Client: My target is a bacterial DUF6855 domain-containing protein, possibly just one domain of it: MIQKLYTPSKRKTFHFGFSLDDEFITITTEKGYEHQYLKRALEDLYLWLWEEKQGGWVFLGSTGEENTPQPETVEAWARAKENPIGGFYGITAGRKGRFSSYIPSILEFQGFAEIENKSQNIRMRALSA

The starting binder is this nanobody: QVQLQESGGGLVQPGGSLRLSCIASGRVSNAPFRGWFRQVPGKERTFVSGIDFIEDKTYYVNSVKGRFTISRDRAKNTVYLQMNSLKPEDTAVYYCAALSISEPRLYWGQGTQVTVSS

Backbone model:
């Protein structure tokens, strides 16, 4: 299945699909760049939003792999040694970051989260629906 | 047809204990993630505790850490929530949940009432 979604900022679109072995999420940007993330990120992020944030709001903090993300953001968690896989969920060399530009939109599309885009600092929360 | 069935709720005094059970069947019996949510009337459901069967990892919200313990019985496909040192603020309907990312879907039981009052 391939789906077209907006990034959380609503400024760009991307396509996503699952790899044939069902282990990865493949993202294709408008410019044709590909990113891959471990598929388990969807579940791991959802559970983290509940356990660590109790369903509260969390800022996304999207940035490239070469930049240090702001603490307490989804982007920081997605590469933290303390997360369930011990590092980056992104696996494409040179493009391991920007997790929070894509994965939150997928979780929202699935109905597990909502994204609030009312300021420069975009945030998300888990839903129990 | 119900695929998650809770039991073990009831009325208990502050400081008391209860053990909730949730048996899974049908299409959710193989879901690797189980959890407990609770709901007070007029509010949204909130997470309490969860367990990941793949890594046997447990999850707890801060307000229940040290008091609640989630566990499982693989043979019975049952998840338990042992609730100790219960407080009036633990009063809620407790729902068992199973997470299936592949569908994707969060499955719910019908709920069991827990009331902590003297």
């Amino acid at each position: 299945m391939i789906q077209k979604l907006y990034t959380p900022s609503k400024r760009k679109t991307f396509h996503f699909g699952f790899s044939l072995d069902d282990e990865f999420i493949t993202i294709t940007t408008e410019k044709g760049y590909e990113h891959q993330y471990l598929k388990r990120a969807l579940e791991d992020l959802y559970l983290w939003l509940w356990e660590e944030k109790q369903g509260g709001w969390v800022f996304l903090g999207s940035t490239g792999e070469e930049n240090t993300p702001q603490p307490e953001t989804v982007e920081a968690w997605a590469r933290a040694k303390e997360n369930p896989i011990g590092g980056f969920y992104g696996i494409t060399a040179g493009r391991k970051g920007r997790f929070s530009s894509y994965i939150p939109s997928i979780l929202e599309f699935q109905g597990f989260a909502e994204i609030e885009n009312k300021s420069q600092n975009i945030r998300m929360r888990a839903l129990s629906a | 047809q119900v695929q998650l069935q809770e039991s073990g709720g009831g009325l208990v005094q502050p400081g008391g204990s209860l053990r909730l059970s949730c048996i899974a069947s049908g299409r959710v019996s193989n879901a690797p993630f189980r959890g407990w949510f609770r709901q007070v009337p007029g509010k949204e459901r909130t997470f309490v505790s969860g367990i990941d069967f793949i890594e046997d990892k447990t999850y707890y919200v801060n307000s229940v850490k040290g008091r609640f313990t989630i566990s499982r019985d693989r043979a019975k496909n049952t998840v338990y929530l042992q609730m100790n040192s219960l407080k009036p603020e633990d009063t809620a309907v407790y729902y068992c949940a199973a997470l299936s990312i592949s569908e994707p879907r969060l499955y719910w039981g019908q709920g069991t009432q827990v009331t902590v009052s003297s």

Where does it sit?

Consultant: Mainly on a helical stretch of the target from Lys39 to Glu51, which mixes charged residues with hydrophobic ones such as Tyr46, Leu47 and Trp50. Target Gln110, Phe112 and Ser128 extend the site, and the nanobody approaches with both its CDR loops and its framework. Numbering is sequential along each chain, not an antibody scheme. All structures and outcomes here are computed, and none is measured.

Client: What does Tyr59Asn do to the binder?

Consultant: It is predicted to weaken binding sharply. Tyr59, in CDR2, rests against target Leu47 and Glu51, and with asparagine no reliable complex emerges. A short polar side chain probably cannot cover the leucine as the ring does. The starting sequence remains the working design.

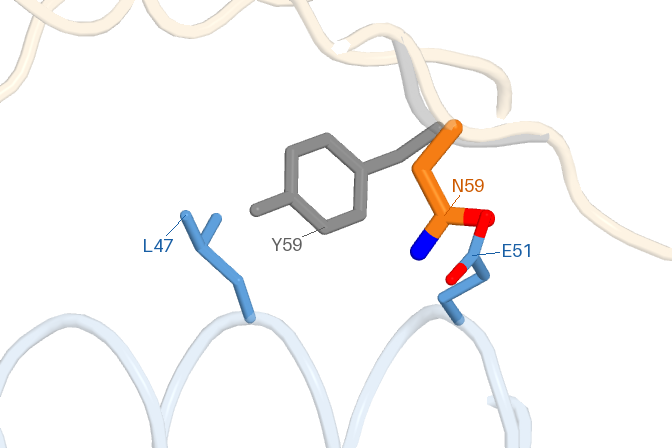
Tyr59Asn overlaid on the earlier pose near target Leu47 and Glu51, with the old side chain gray, the new one orange and target residues blue. Here and below, any dashes link polar atoms that lie close in one sampled model; a bond that most other predictions lack is treated as absent in the text.

Client: And Phe33Met + Tyr59Phe + Leu99Trp + Ile101Asn?

Consultant: The calculation strongly disfavors it. Binder Phe33 in CDR1 ordinarily touches target Glu43 and Leu47, while Leu99 and Ile101 in CDR3 both meet Glu43 and Phe112. With these and Tyr59 replaced, the nanobody has no dependable placement, and no single mutation can be blamed.

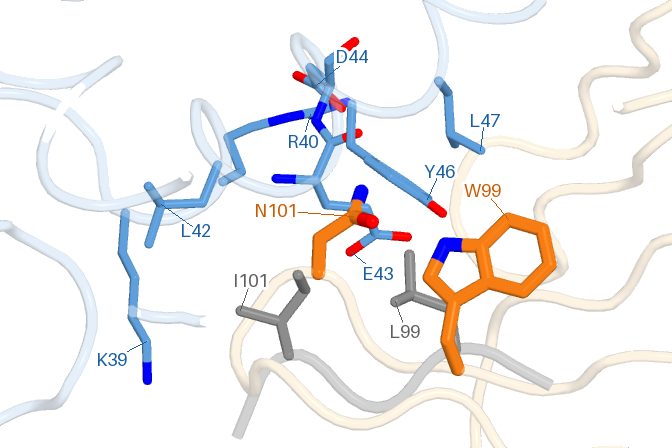
Ile101Asn and Leu99Trp overlaid on the earlier pose, among target residues including Leu42, Glu43 and Tyr46.

Client: How does Lys57Arg fare?

Consultant: It is predicted to improve binding greatly, and becomes the working design. Lys57 in CDR2 has no consistent partner, whereas arginine lies against target Pro84. Hydrogen bonds also appear in CDR3, from the Ile101 backbone to target Gln110 and from Ser102 to target Lys39. Since the charge is unchanged, I infer that arginine's reach and flat guanidinium group help seat the whole nanobody.

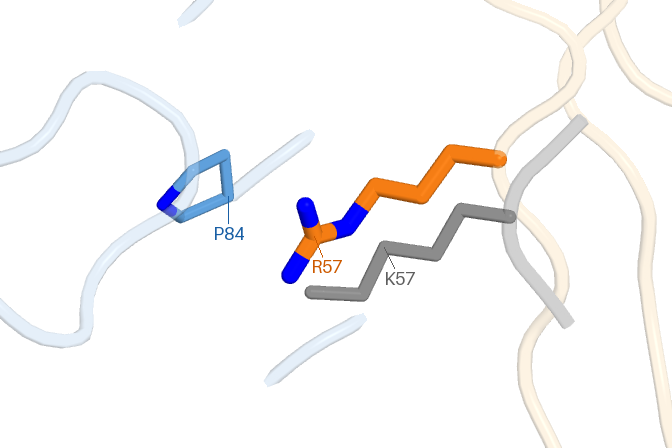
Lys57Arg beside target Pro84.

Client: What about Asp52Glu + Leu99Glu + Ser100Trp + Ile101Phe?

Consultant: That variant underperforms badly in silico, with no trustworthy pose. Binder Asp52 in CDR2 already sits near the like charges of target Glu43 and Asp44, and glutamate keeps that charge. Another acid replaces Leu99, which lies against target Tyr46 and Phe112. Either could hurt, as could the added bulk at Ile101 or the previously unengaged Ser100.

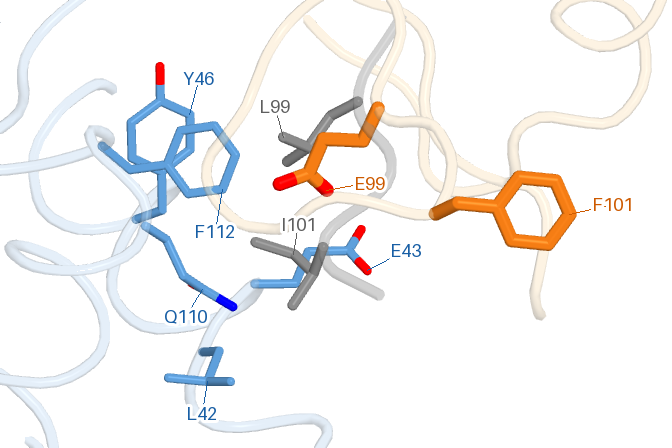
Ile101Phe and Leu99Glu overlaid on the earlier pose near target Leu42, Glu43, Tyr46, Gln110 and Phe112.

Client: Take Asp52Glu + Glu55Asp + Arg57Tyr + Arg105Leu.

Consultant: It is predicted to destabilize the complex severely. In the working design, Glu55 forms a salt bridge with target Arg40, Arg57 meets Pro84, and Arg105 in CDR3 only grazes Phe112. The variant cannot be placed with confidence, so this result alone does not show which change matters.

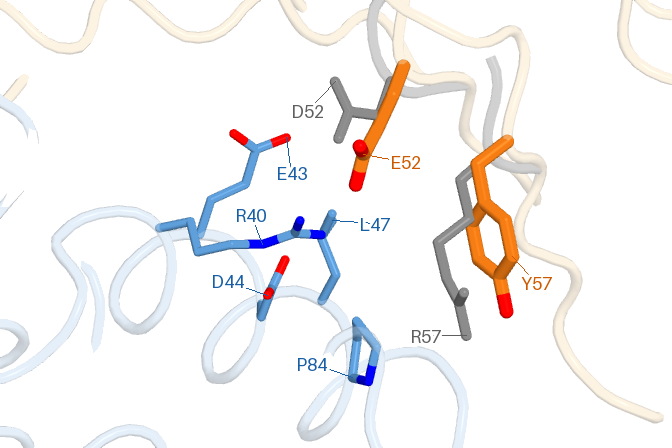
Asp52Glu and Arg57Tyr overlaid on the earlier pose near target Arg40, Glu43, Asp44 and Pro84.

Client: What happens with Tyr59Arg?

Consultant: Binding is predicted to weaken greatly, and no convincing pose remains. Arginine might seem a natural partner for target Glu51, but tyrosine also covers Leu47. A flexible, charged side chain is probably a poor substitute on that hydrophobic surface.

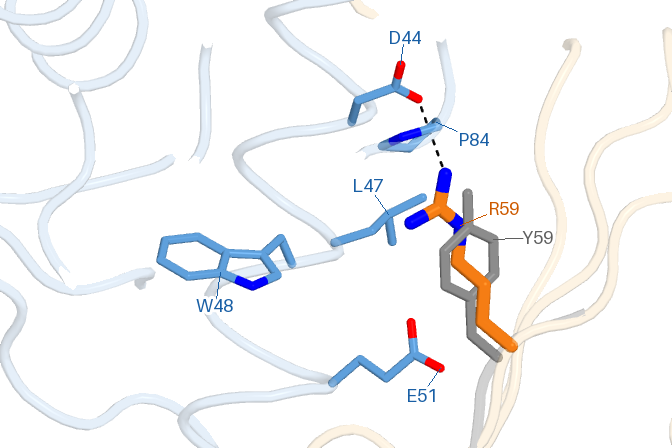
Tyr59Arg with target Asp44, Leu47, Trp48, Glu51 and Pro84.

Client: And Arg57Tyr by itself?

Consultant: It is heavily disfavored by the calculation. Replacing the arginine that meets target Pro84 is enough to lose a reliable pose, so it could account for the earlier combination containing it. Rings often stack well on proline, but this position appears to prefer arginine's shape and hydrogen-bonding ability.

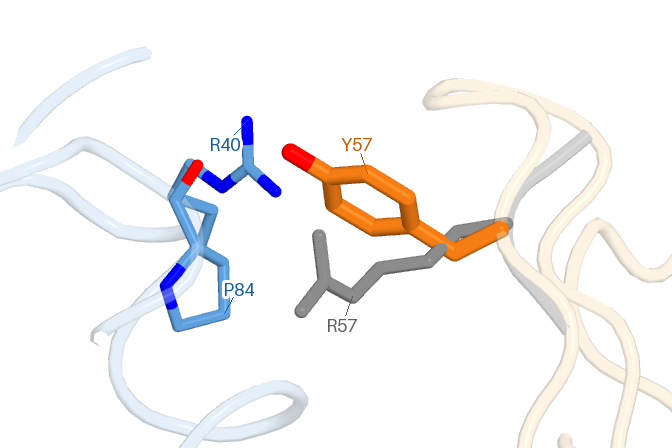
Arg57Tyr overlaid on the earlier pose near target Arg40 and Pro84.

Client: Where does Tyr59Met land?

Consultant: It underperforms the working design in silico, though less than Tyr59Arg. Methionine keeps contact with target Leu47 and Glu51, and framework Trp108 gains a hydrogen bond to the backbone of target Ser128. However, the CDR3 bonds to Gln110 and Lys39 disappear. A hydrophobic chain seems to preserve the local contact without positioning the binder as well as tyrosine.

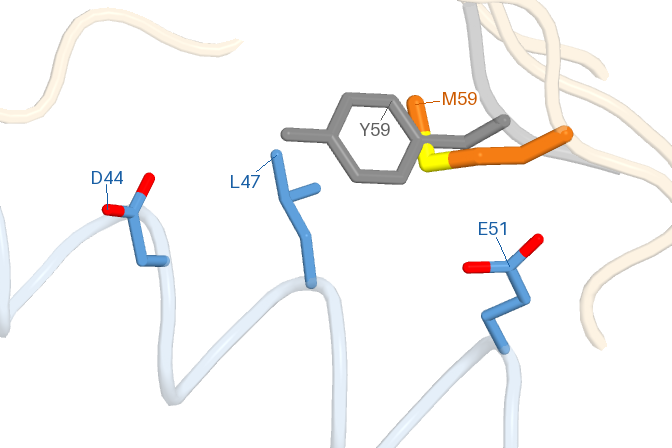
Tyr59Met with target Asp44, Leu47 and Glu51.

Client: How about Glu55Asp + Tyr59Trp + Ile101Tyr + Pro104Ala?

Consultant: Together they are predicted to impair binding. Trp59 retains tyrosine's partners, but Asp55 scarcely reaches target Arg40. Tyr101 keeps only Glu43, giving up Leu42, Phe112 and the bond to Gln110. Ala104 also loses Phe112, and Ser102 releases Lys39. Binder Phe47 gains target Leu47, and Arg57 gains a salt bridge to Asp44 while nearing the like charge of Arg40. The thinner CDR3 contact plausibly outweighs those gains.

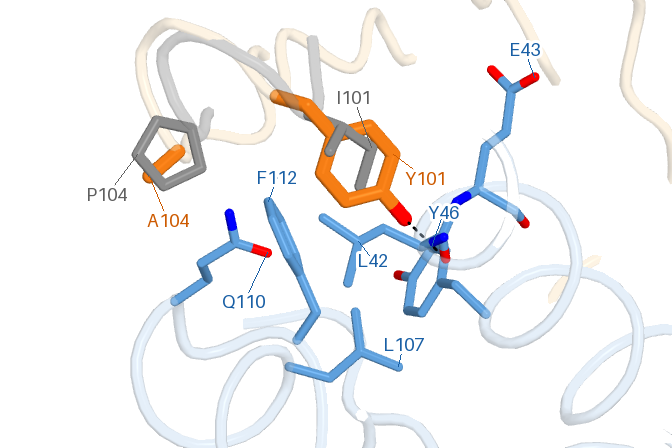
Ile101Tyr and Pro104Ala among target Leu42, Glu43, Tyr46, Leu107, Gln110 and Phe112.

Client: What is the prediction for Pro32Ser?

Consultant: It is predicted to strengthen binding, so it joins Lys57Arg in the working design. Pro32 in CDR1 merely brushes target Glu43, while serine hydrogen-bonds to it. A small, neutral donor likely suits that carboxylate, to which proline has no hydrogen bond to offer.

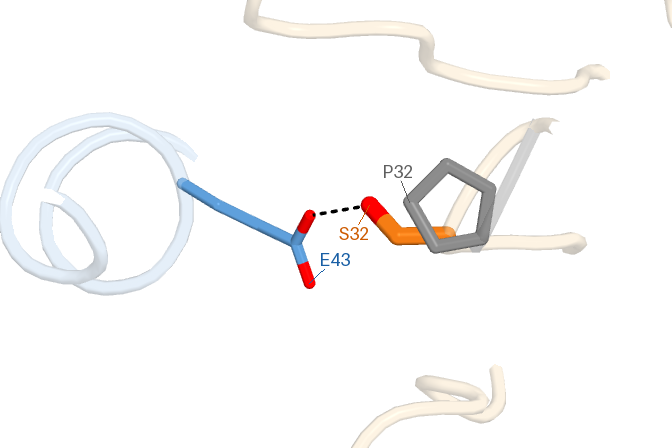
Pro32Ser beside target Glu43.

Client: And Leu99Tyr?

Consultant: It underperforms by a wide margin in silico. Leucine touches target Glu43, Tyr46 and Phe112, and tyrosine loses Tyr46. Binder Leu106 picks up Tyr46 and Phe112, while Ile101 shifts toward Lys39, losing Leu42, Glu43 and its bond to Gln110. The larger ring appears to push CDR3 out of its fit.

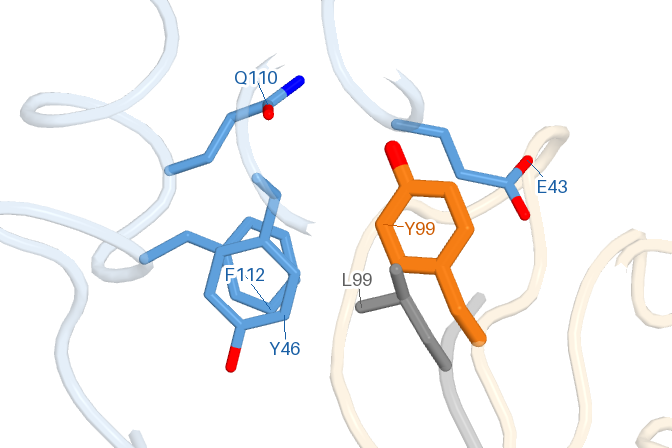
Leu99Tyr with target Glu43, Tyr46, Gln110 and Phe112.

Client: What does Asp52Tyr give?

Consultant: The calculation disfavors it. Tyrosine removes the like-charge pairing with target Glu43, and instead lies against that residue and hydrogen-bonds to it. That looks beneficial locally, so the contacts do not explain the outcome. The working design keeps Asp52.

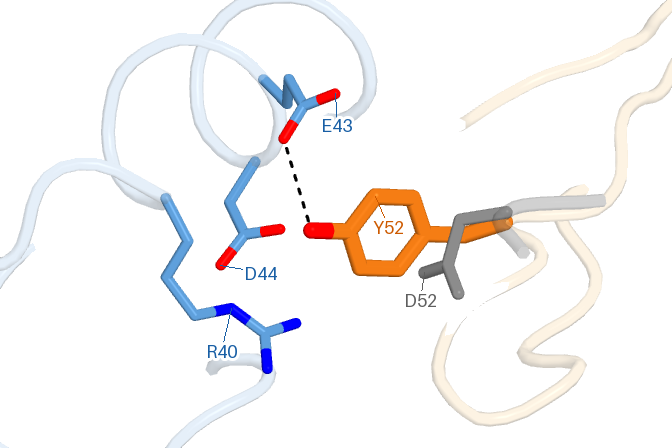
Asp52Tyr with target Arg40, Glu43 and Asp44.

Client: Consider Phe33Lys + Asp52Gln + Thr58Lys + Leu99His.

Consultant: That set is predicted to impair binding severely, leaving no credible pose. The lysines might seem to complement an acidic helix, but Phe33 covers target Leu47, and Thr58 in CDR2 hardly meets Glu51. Histidine also makes the Leu99 contact with Tyr46 and Phe112 more polar. Lost hydrophobic contact is a plausible cause, although the effects cannot be separated.

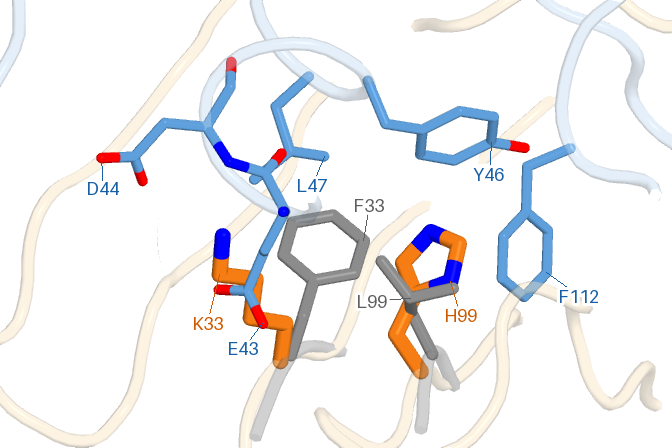
Leu99His and Phe33Lys overlaid on the earlier pose near target Glu43, Tyr46, Leu47 and Phe112.

Client: And Ser32His + Phe33Leu + Arg57Met + Ile101Met?

Consultant: The calculation disfavors it strongly. Leu33 touches target Glu43 and Leu47, and Met101 extends to Tyr46 and Leu107. But His32 loses serine's bond to Glu43, Met57 leaves Pro84, and the CDR3 bonds to Gln110 and Lys39 vanish. Leu99 and Asp52 also lose their proximity to Glu43. Wider hydrophobic contact apparently does not make up for the specific interactions lost.

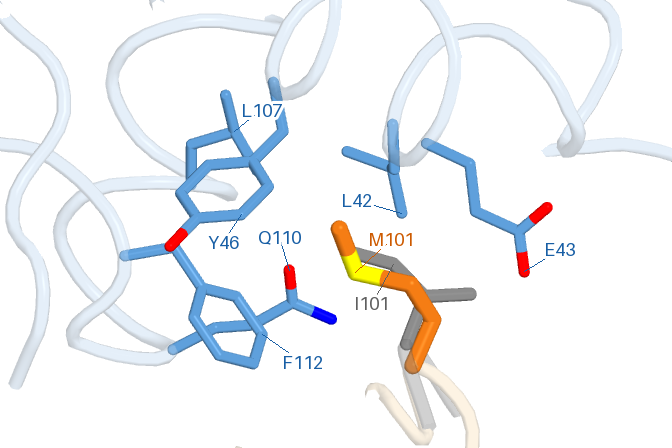
Ile101Met among target Leu42, Glu43, Tyr46, Leu107, Gln110 and Phe112.

Client: What of Asn30Ile + Phe33Val + Asp52Tyr + Glu55Asp?

Consultant: It outperforms the working design in silico and replaces it. Val33 touches target Glu43 as well as Leu47. Tyr52 lies against Arg40 and Glu43, hydrogen-bonding to the latter, and Asp55 preserves the Arg40 salt bridge. Ile101 adds contact with Gln110, though Ser32 loses its bond to Glu43 and Leu99 no longer touches it. Position 30 in CDR1 has no steady partner either way.

Asp52Tyr is disfavored alone, so its setting evidently matters. The smaller valine may make room for the ring, but no variant isolates that effect.

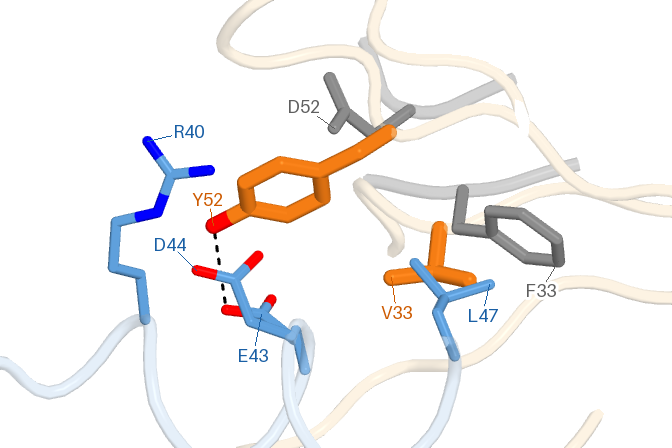
Asp52Tyr and Phe33Val with target Arg40, Glu43, Asp44 and Leu47.

Client: How does Gly50Glu do?

Consultant: It is predicted to destabilize the complex greatly. Gly50 in CDR2 just skims target Leu47, and with glutamate there is no dependable pose. There is probably little room here, particularly for an acid beside a leucine on an already acidic helix.

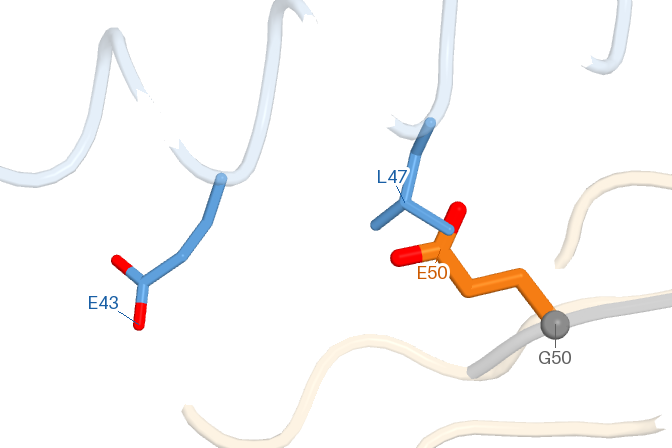
Gly50Glu overlaid on the earlier pose near target Glu43 and Leu47.

Client: Which design comes out best overall?

Consultant: The one carrying Asn30Ile + Pro32Ser + Phe33Val + Asp52Tyr + Glu55Asp + Lys57Arg. It is predicted to bind far better than the start, with a confidently modelled interface. Its sequence is: QVQLQESGGGLVQPGGSLRLSCIASGRVSIASVRGWFRQVPGKERTFVSGIYFIDDRTYYVNSVKGRFTISRDRAKNTVYLQMNSLKPEDTAVYYCAALSISEPRLYWGQGTQVTVSS

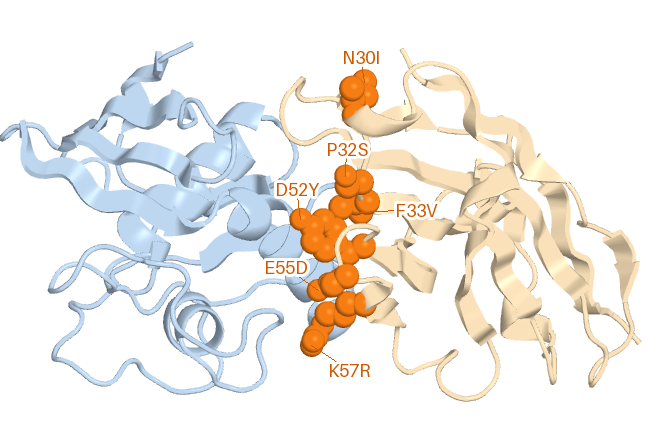
The whole final complex, with the target pale blue, the binder pale orange and side chains that differ from the start as orange spheres.

Client: So what does this target want from a binder?

Consultant: The predictions favor hydrophobic contact along the helix, held in register by polar interactions. In CDR2, they favor Tyr59 over target Leu47 and Glu51, and Arg57 against Pro84, where in the final model it also hydrogen-bonds to the Glu82 backbone. An acid at binder position 55 pairs with target Arg40. Target Glu43 suits a neutral hydrogen-bond donor, either Ser32 or, alongside its companion mutations, Tyr52. Binder position 33 stays hydrophobic over Leu47.

In CDR3, they favor aliphatic side chains of moderate size, with Leu99 against target Tyr46 and Phe112, and Ile101 against Leu42 and Phe112. Pro104 also meets Phe112, and hydrogen bonds to Gln110 and Lys39 complete the fit. Framework Phe37 and Phe47 cover target Trp50, although no variant tests them.

The calculations argue against polar or charged replacements for Tyr59, tyrosine at 57 or 99, and glutamate at 50. They also caution against trading away the CDR3 hydrogen bonds, since every posed variant that loses either one underperforms in silico.